Engineer: The target is a transcriptional regulator from Pasteurellaceae. Its site mixes greasy helical surfaces with loops bearing aromatic and basic side chains, so how does an 84-residue minibinder cover the hydrophobic parts without stranding a charge?

Target: MALNHAKGREEPPLPSNPKFRNLRFQTSPQELIAQVLKQEPSKWLSVKEITYQAMKLDGQEIEEVIPYKQSQTIACTLNYLKYKSLVEKCLIDNSQHWRLRTLEQG

Starting binder: MSKFSDYELRLLEKAAGMSKAQLKKFIRKNLSPEKAEEFIRMLENFEPDFDNPNNRKITLELIFQEVFNPEFGFDFEEFIRRKQ

The predicted pose of the binder on its target:
């Protein structure tokens, strides 16, 4: 980890690590969430419901159980969108539910 | 759908193994001041997910996508406001 005097524009040798290239969705999770939440903007949706619809939009098959990695990707993306003040969260029946934040004027 | 440059993948791999304090120091040392400040601001907003080991890699991917590939990123707010 000795990157002394790097100005942030050098290209050091590549590690051959592909783990950050394996996406859980083919379409951006932010784009999928936007499509799902925009369909019924005033409705609160659980992470499970958003994940299910996002996977359908992404062309994935869903058997009986939503895979953990897909739901985790959606949940983390929703937290990111909440930090950007684009979605809001509330607790319904001990389950986090999400919808688009009502934009007032900023 | 995101495609990271080879440089970004190296940074991402190293970052995944660091503590938060190590990561902030590493980012300040290796990125331009503007990008380093943006990365650190996002990291601080993501603290609960970054501190959760199950969420760490996904969180870093999201921050890296935003900081290094802004034109890759989907403009969520524009899409929500779009009439169609």
């Amino acid at each position: 980890m000795a990157l002394n005097h790097a100005k942030g524009r050098e290209e050091p040798p590549l590690p051959s690590n592909p783990k950050f290239r394996n996406l859980r969705f083919q379409t951006s999770p932010q784009e999928l969430i936007a499509q799902v939440l925009k369909q019924e903007p005033s409705k609160w949706l659980s992470v499970k419901e958003i994940t299910y619809q996002a996977m359908k939009l992404d062309g994935q098959e869903i058997e009986e159980v939503i895979p953990y990695k897909q739901s985790q990707t959606i949940a983390c993306t929703l937290n990111y969108l909440k930090y950007k003040s684009l979605v809001e969260k509330c607790l319904i029946d001990n389950s986090q539910h999400w919808r688009l934040r009502t934009l007032e004027q900023g | 759908m995101s495609k990271f440059s080879d440089y970004e993948l190296r940074l991402l791999e190293k970052a995944a193994g660091m503590s938060k304090a190590q990561l902030k120091k590493f980012i300040r040392k290796n990125l331009s001041p503007e990008k380093a400040e943006e990365f650190i601001r996002m990291l601080e907003n993501f603290e609960p997910d970054f501190d959760n080991p199950n969420n760490r890699k996904i969180t870093l991917e999201l921050i890296f996508q935003e900081v290094f590939n802004p034109e890759f990123g989907f403009d969520f707010e524009e899409f929500i406001r779009r009439k169609q």

Analyst: We can compare mutants, though every structure and binding outcome here is computed, not measured.

Engineer: Does K29E with I58R make a better binder than the starting design?

Analyst: No, a poorer one is predicted. Binder Lys29 has no steady contact, while Ile58 rests on target Thr73 and Cys76. Arginine may suit that small patch badly, but the mutant has no reliable pose to inspect.

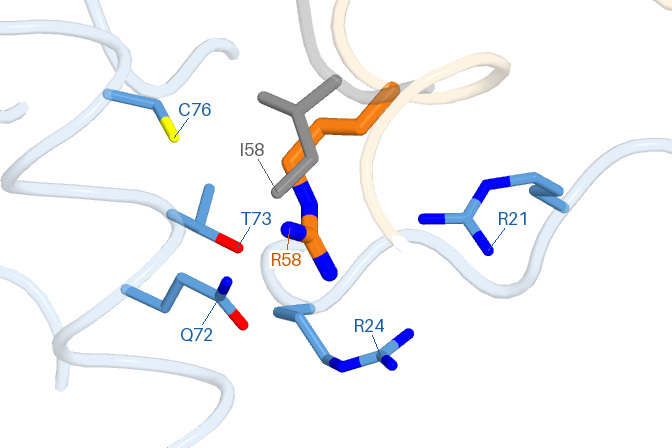
I58R near target Gln72, Thr73 and Cys76, with the old side chain gray, the new orange and target residues blue. In every panel, a dashed line is a polar contact in that particular model; the text goes by what most predictions agree on, which may be fewer bonds.

Engineer: Is binding worse or better with M1V and F76Y?

Analyst: Worse, as modelled, and the pose is uncertain. Binder Met1 only grazes the target, but Phe76 fills a pocket including target Ile33, Leu81, Leu86, Val87 and Leu100. Burying a hydroxyl there could be costly.

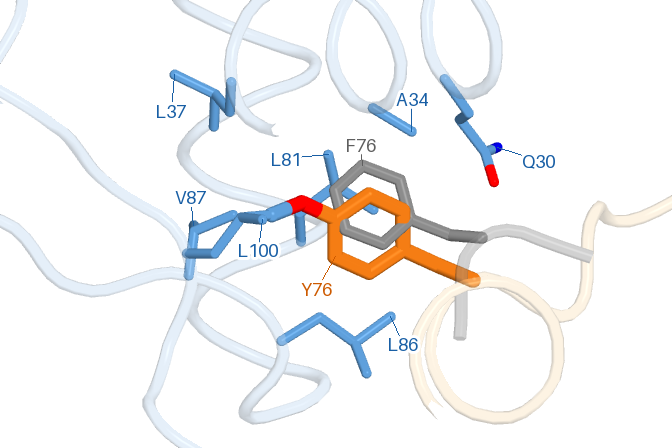
F76Y among target Leu81, Leu86, Val87 and Leu100.

Engineer: Would K3N with N45G be preferred?

Analyst: Yes, predicted binding is far better, making this the best design so far. Binder Asn3 reaches target Asn22, where lysine had no steady partner. Gly45 merely brushes target Tyr80 and Tyr83, giving up asparagine's packing on Tyr83. The pose shifts, moving binder Leu62 from target Cys76 to Pro29. Losing bulk may permit this, but neither edit is isolated.

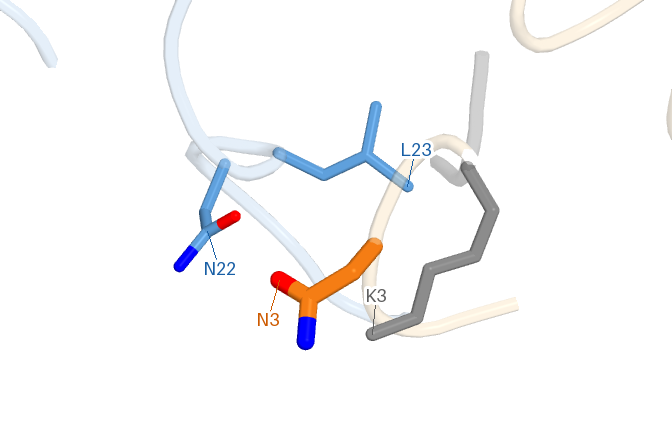
K3N beside target Asn22 and Leu23.

Engineer: Does adding Q65D and F79W make a better binder?

Analyst: Yes, by prediction, so both edits join the best design so far. Binder Gln65 contacted target Leu23 and the Phe25 backbone; in a shifted pose, Asp65 lies against target Phe20 and forms a salt bridge with Arg21. Binder Trp79 keeps phenylalanine's packing on target Ala34, Gln35 and Lys38, without its backbone hydrogen bond. Charge pairing or the larger ring could be responsible.

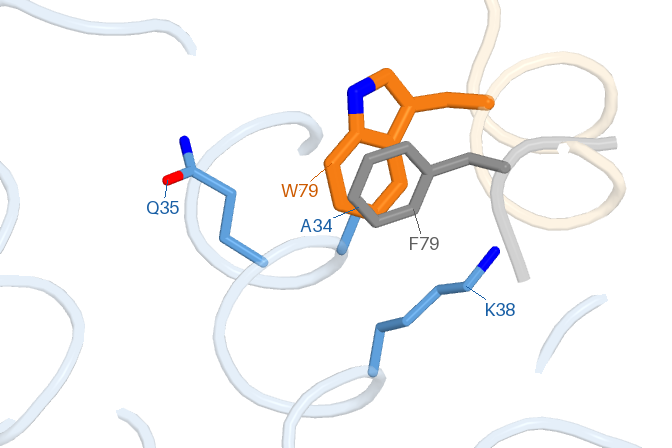
F79W against target Ala34, Gln35 and Lys38.

Engineer: Worse or better with E8L and N30H?

Analyst: Worse, in the prediction. Binder Leu8 touches target Phe20 as glutamate did, and His30 loses a faint contact with target Pro13. Binder Asn3, Tyr7 and Leu11 also lose their hold on the target's loop, so extra hydrophobicity brings no evident gain.

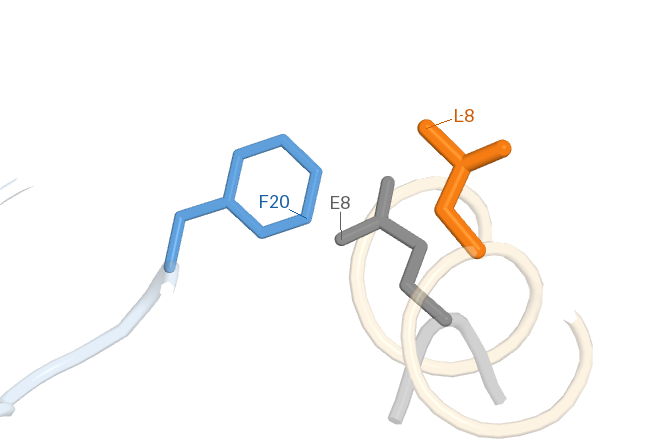
E8L beside target Phe20, with the old binder overlaid on the new pose.

Engineer: Would N54H with E61F be preferred?

Analyst: No, the best design so far is expected to bind far better. Binder position 54 goes from grazing target Tyr68 to hydrogen bonding with the Lys69 backbone. Binder Phe61 trades a salt bridge to target Arg24 for packing on Lys19, Phe20 and Leu23. The pose shifts, and binder Asn3, Phe4 and Tyr7 lose contacts, perhaps outweighing those gains.

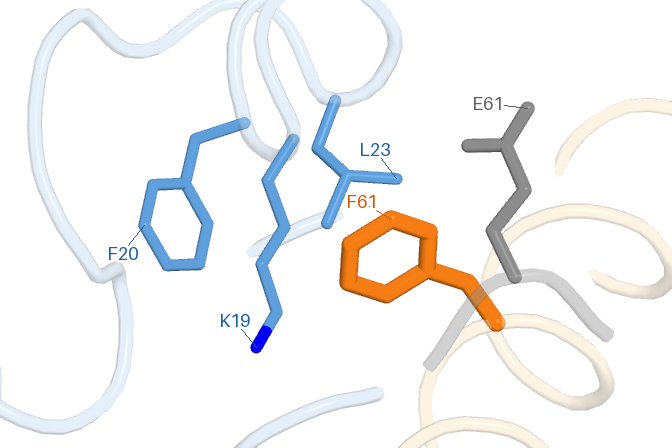
E61F near target Lys19, Phe20 and Leu23, with the old binder overlaid on the new pose.

Engineer: Is the N54H, N55V mutant a better binder?

Analyst: No, it is predicted to be far poorer, with no dependable pose. Binder Asn54 contributes little contact, but Asn55 touches target Cys76 and hydrogen bonds to Gln72, which valine's side chain cannot do.

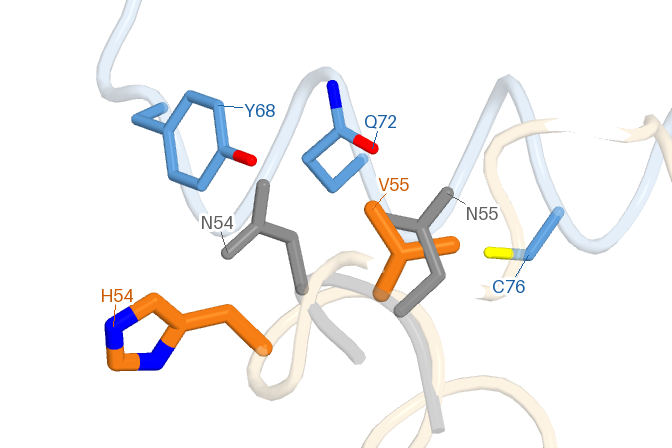
N55V and N54H near target Tyr68, Gln72 and Cys76.

Engineer: Worse or better with N54H and K57Y?

Analyst: Far worse, as computed. Binder position 54 still just skims target Tyr68, and position 57 has no steady partner before or after. The pose shifts and N-terminal contacts disappear, which these local contacts don't explain.

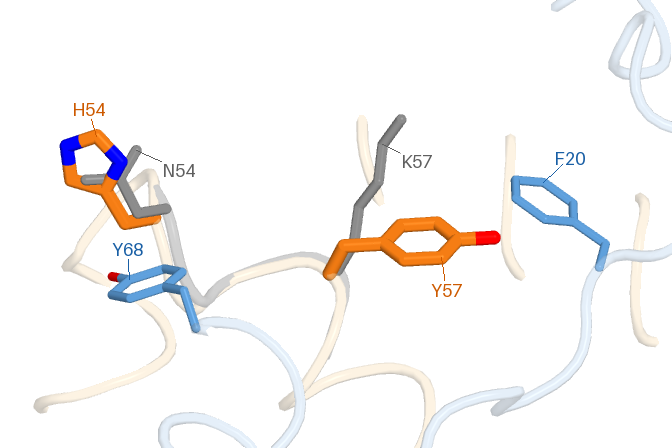
N54H and K57Y with target Phe20 and Tyr68, the old binder overlaid on the new pose.

Engineer: Would N54H with I58V be preferred?

Analyst: No, predicted binding is far weaker. Binder His54 gains a backbone hydrogen bond to target Gln72, and Val58 keeps isoleucine's partners, target Gln72, Thr73 and Cys76. However, binder Glu61 loses its salt bridge to target Arg24, which may matter.

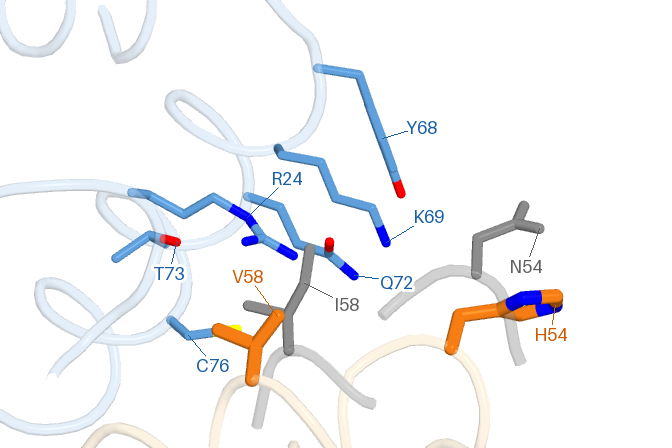
I58V and N54H near target Arg24, Gln72, Thr73 and Cys76.

Engineer: Do F46M and N54H make a better binder?

Analyst: No, a far poorer one in the model. Binder Phe46 spans target Cys76 and Tyr80; in a shifted pose, methionine keeps only Tyr80, while binder His54 settles against target Tyr68. Every mutant carrying N54H fares far worse, making it suspect, though it never appears alone.

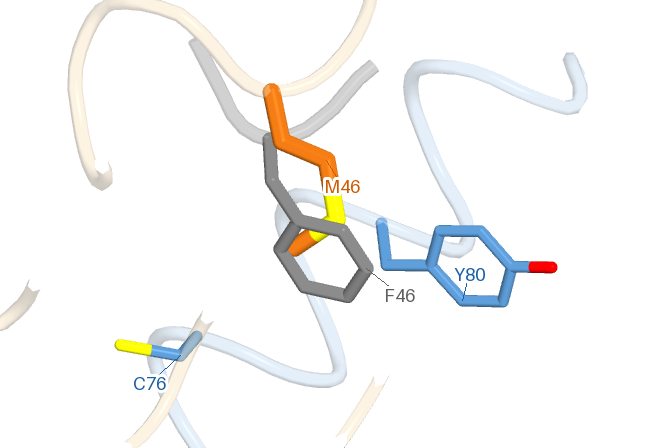
F46M beside target Cys76 and Tyr80, with the old binder overlaid on the new pose.

Engineer: Worse or better with E38K and E61F?

Analyst: Far worse, by prediction. Binder position 38 has no steady contact either way. Binder Phe61 meets target Lys19, Asn22 and Leu23, again sacrificing the Arg24 salt bridge as the pose shifts and N-terminal contacts go. The repetition suggests that glutamate helps hold the binder in place.

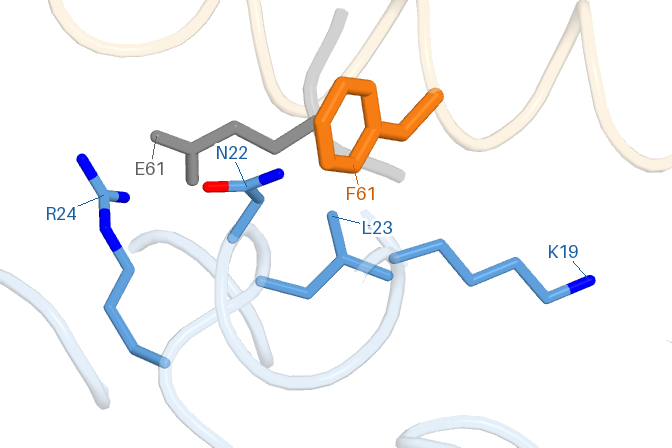
E61F near target Lys19, Asn22, Leu23 and Arg24.

Engineer: Would S2A with F64I be preferred?

Analyst: No, the best design so far is strongly favored in the prediction. Binder position 2 stays unengaged, while Ile64 loses phenylalanine's contact with target Phe20. The pose shifts and binder Phe4 leaves that ring too, suggesting an interdependent aromatic cluster.

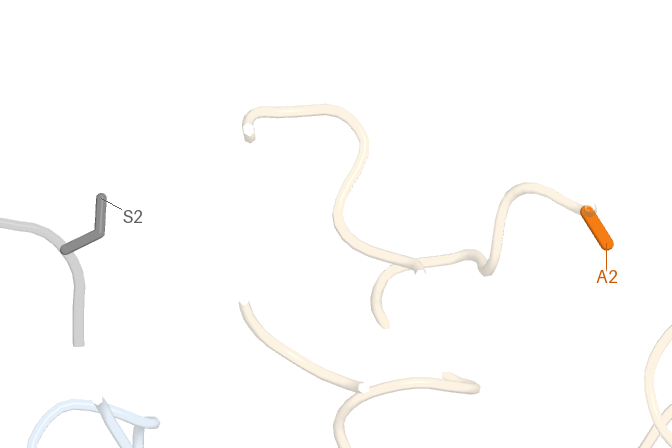
S2A, with the old binder overlaid on the new pose and no target residue close enough to draw.

Engineer: Is the L62K, F72Y mutant a better binder?

Analyst: No, it is modelled as far poorer, without a trustworthy pose. Binder Leu62 sits on target Pro29, and Phe72 on target Arg21. Both edits add polarity to packing side chains, and either could be disruptive.

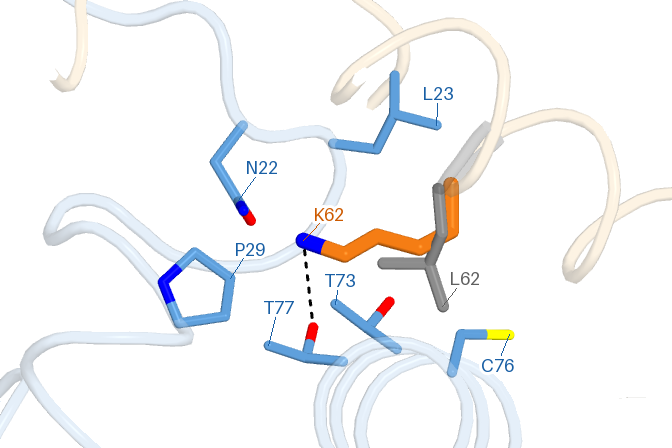
L62K near target Leu23, Pro29, Thr73 and Cys76.

Engineer: Worse or better with F76I and E77A?

Analyst: Far worse, as predicted. Binder Ala77 retains glutamate's contact with target Leu86, but Ile76 loses phenylalanine's reach to target Ile33, Val87 and Leu100. The pose shifts, and binder Phe74 loses contacts too. Isoleucine probably underfills the pocket.

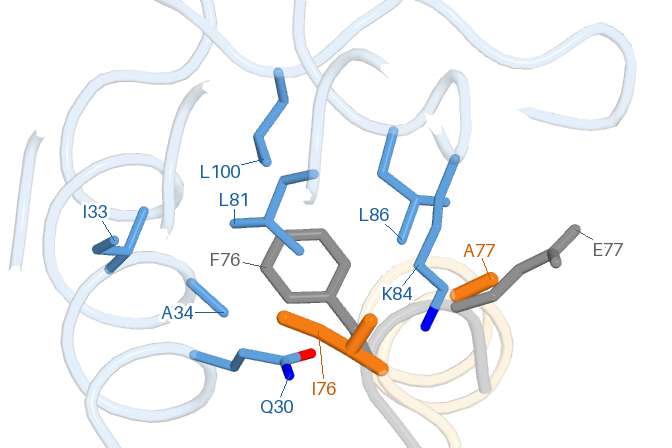
F76I and E77A near target Ile33, Leu81, Leu86 and Leu100.

Engineer: Would E44D with W79H be preferred?

Analyst: No, the best design so far is expected to bind better. Binder position 44 only brushes target Tyr83 either way. Binder His79 keeps target Ala34 and gains a backbone hydrogen bond to Lys38, but loses tryptophan's packing on Gln35 and Lys38. The smaller ring may cover too little.

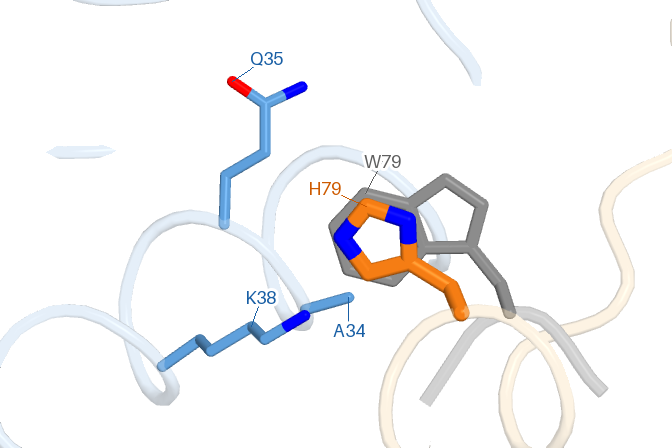
W79H beside target Ala34, Gln35 and Lys38.

Engineer: Do D65I and F72T make a better binder?

Analyst: No, a far poorer one is predicted. Binder Ile65 keeps target Phe20 and Arg21 and adds Asn22, but cannot form aspartate's salt bridge. Binder Thr72 loses phenylalanine's contact with that same arginine, so losing both interactions is a plausible cause.

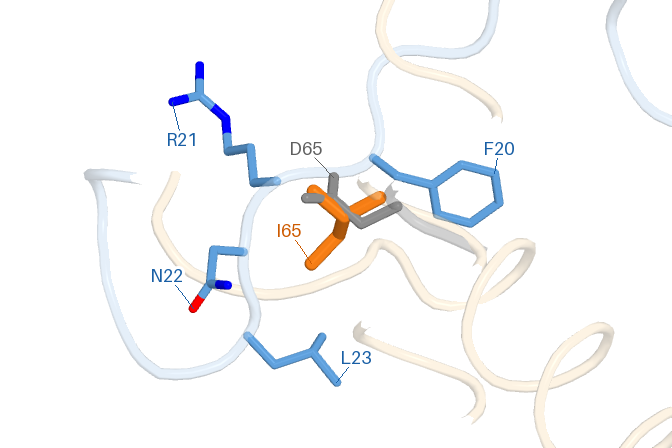
D65I near target Phe20, Arg21 and Asn22.

Engineer: Worse or better with N55T and I58E?

Analyst: Far worse, as computed, and the placement is unreliable. Threonine may be too short for binder Asn55's hydrogen bond to target Gln72, while glutamate puts charge where binder Ile58 covers target Thr73 and Cys76.

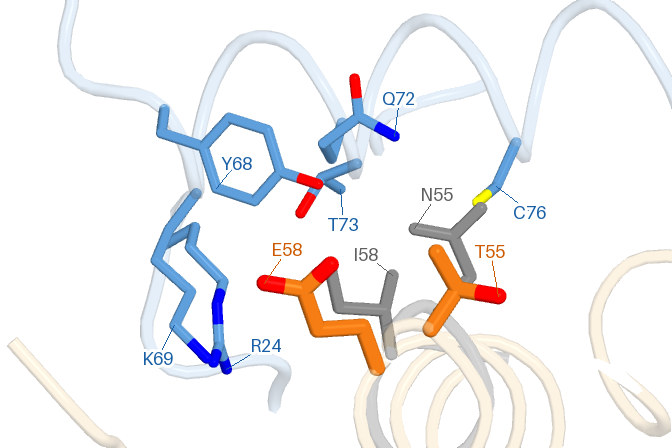
I58E and N55T near target Gln72, Thr73 and Cys76, with the mutant overlaid on the earlier pose.

Engineer: Would Y7H with G45W be preferred?

Analyst: No, modelled binding is far weaker. Binder His7 loses tyrosine's contact with target Pro15 and only grazes target Ala2. Unlike glycine, binder Trp45 hydrogen bonds to target Asn79 and presses on Lys82 and Tyr83. Yet the pose shifts, losing packing on target Leu14 and Pro29, so local gains may cost contacts elsewhere.

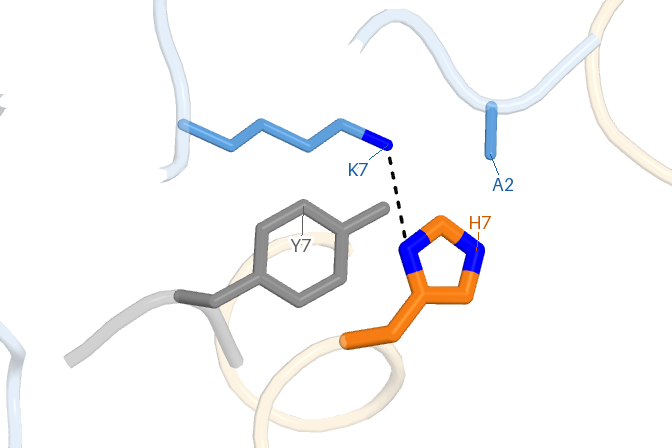
Y7H near target Ala2 and Lys7, with the old binder overlaid on the new pose.

Engineer: Which design is best overall?

Analyst: The one carrying K3N, N45G, Q65D and F79W. It is predicted to bind far better than the start, with a confidently modelled interface.

Final binder: MSNFSDYELRLLEKAAGMSKAQLKKFIRKNLSPEKAEEFIRMLEGFEPDFDNPNNRKITLELIFDEVFNPEFGFDFEEWIRRKQ

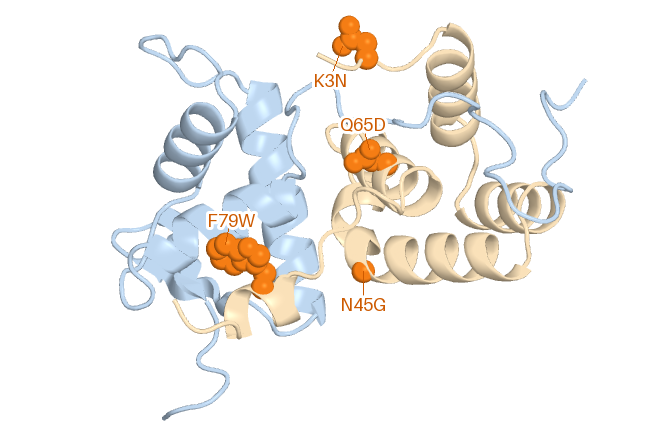
The final complex, with the target pale blue, the binder pale orange and side chains differing from the start as orange spheres.

Engineer: What does this target want from a binder?

Analyst: With the caveat that edits come in pairs, the predictions favor binder Phe76 in the hydrophobic pocket, a broad ring at 79 over target Ala34, Gln35 and Lys38, and phenylalanines at 4, 64 and 72 around target Phe20 and Arg21. They favor acids at binder 61 and 65, facing target Arg24 and Arg21. Binder Phe46, Ile58 and Leu62 supply nonpolar packing, and Asn55 a hydrogen bond, with Asn3 and Gly45 retained. They disfavor charge at binder 58 or 62, a hydroxyl or smaller side chain at 76, histidine at 54, tryptophan at 45, and trading either salt bridge for hydrophobic contact.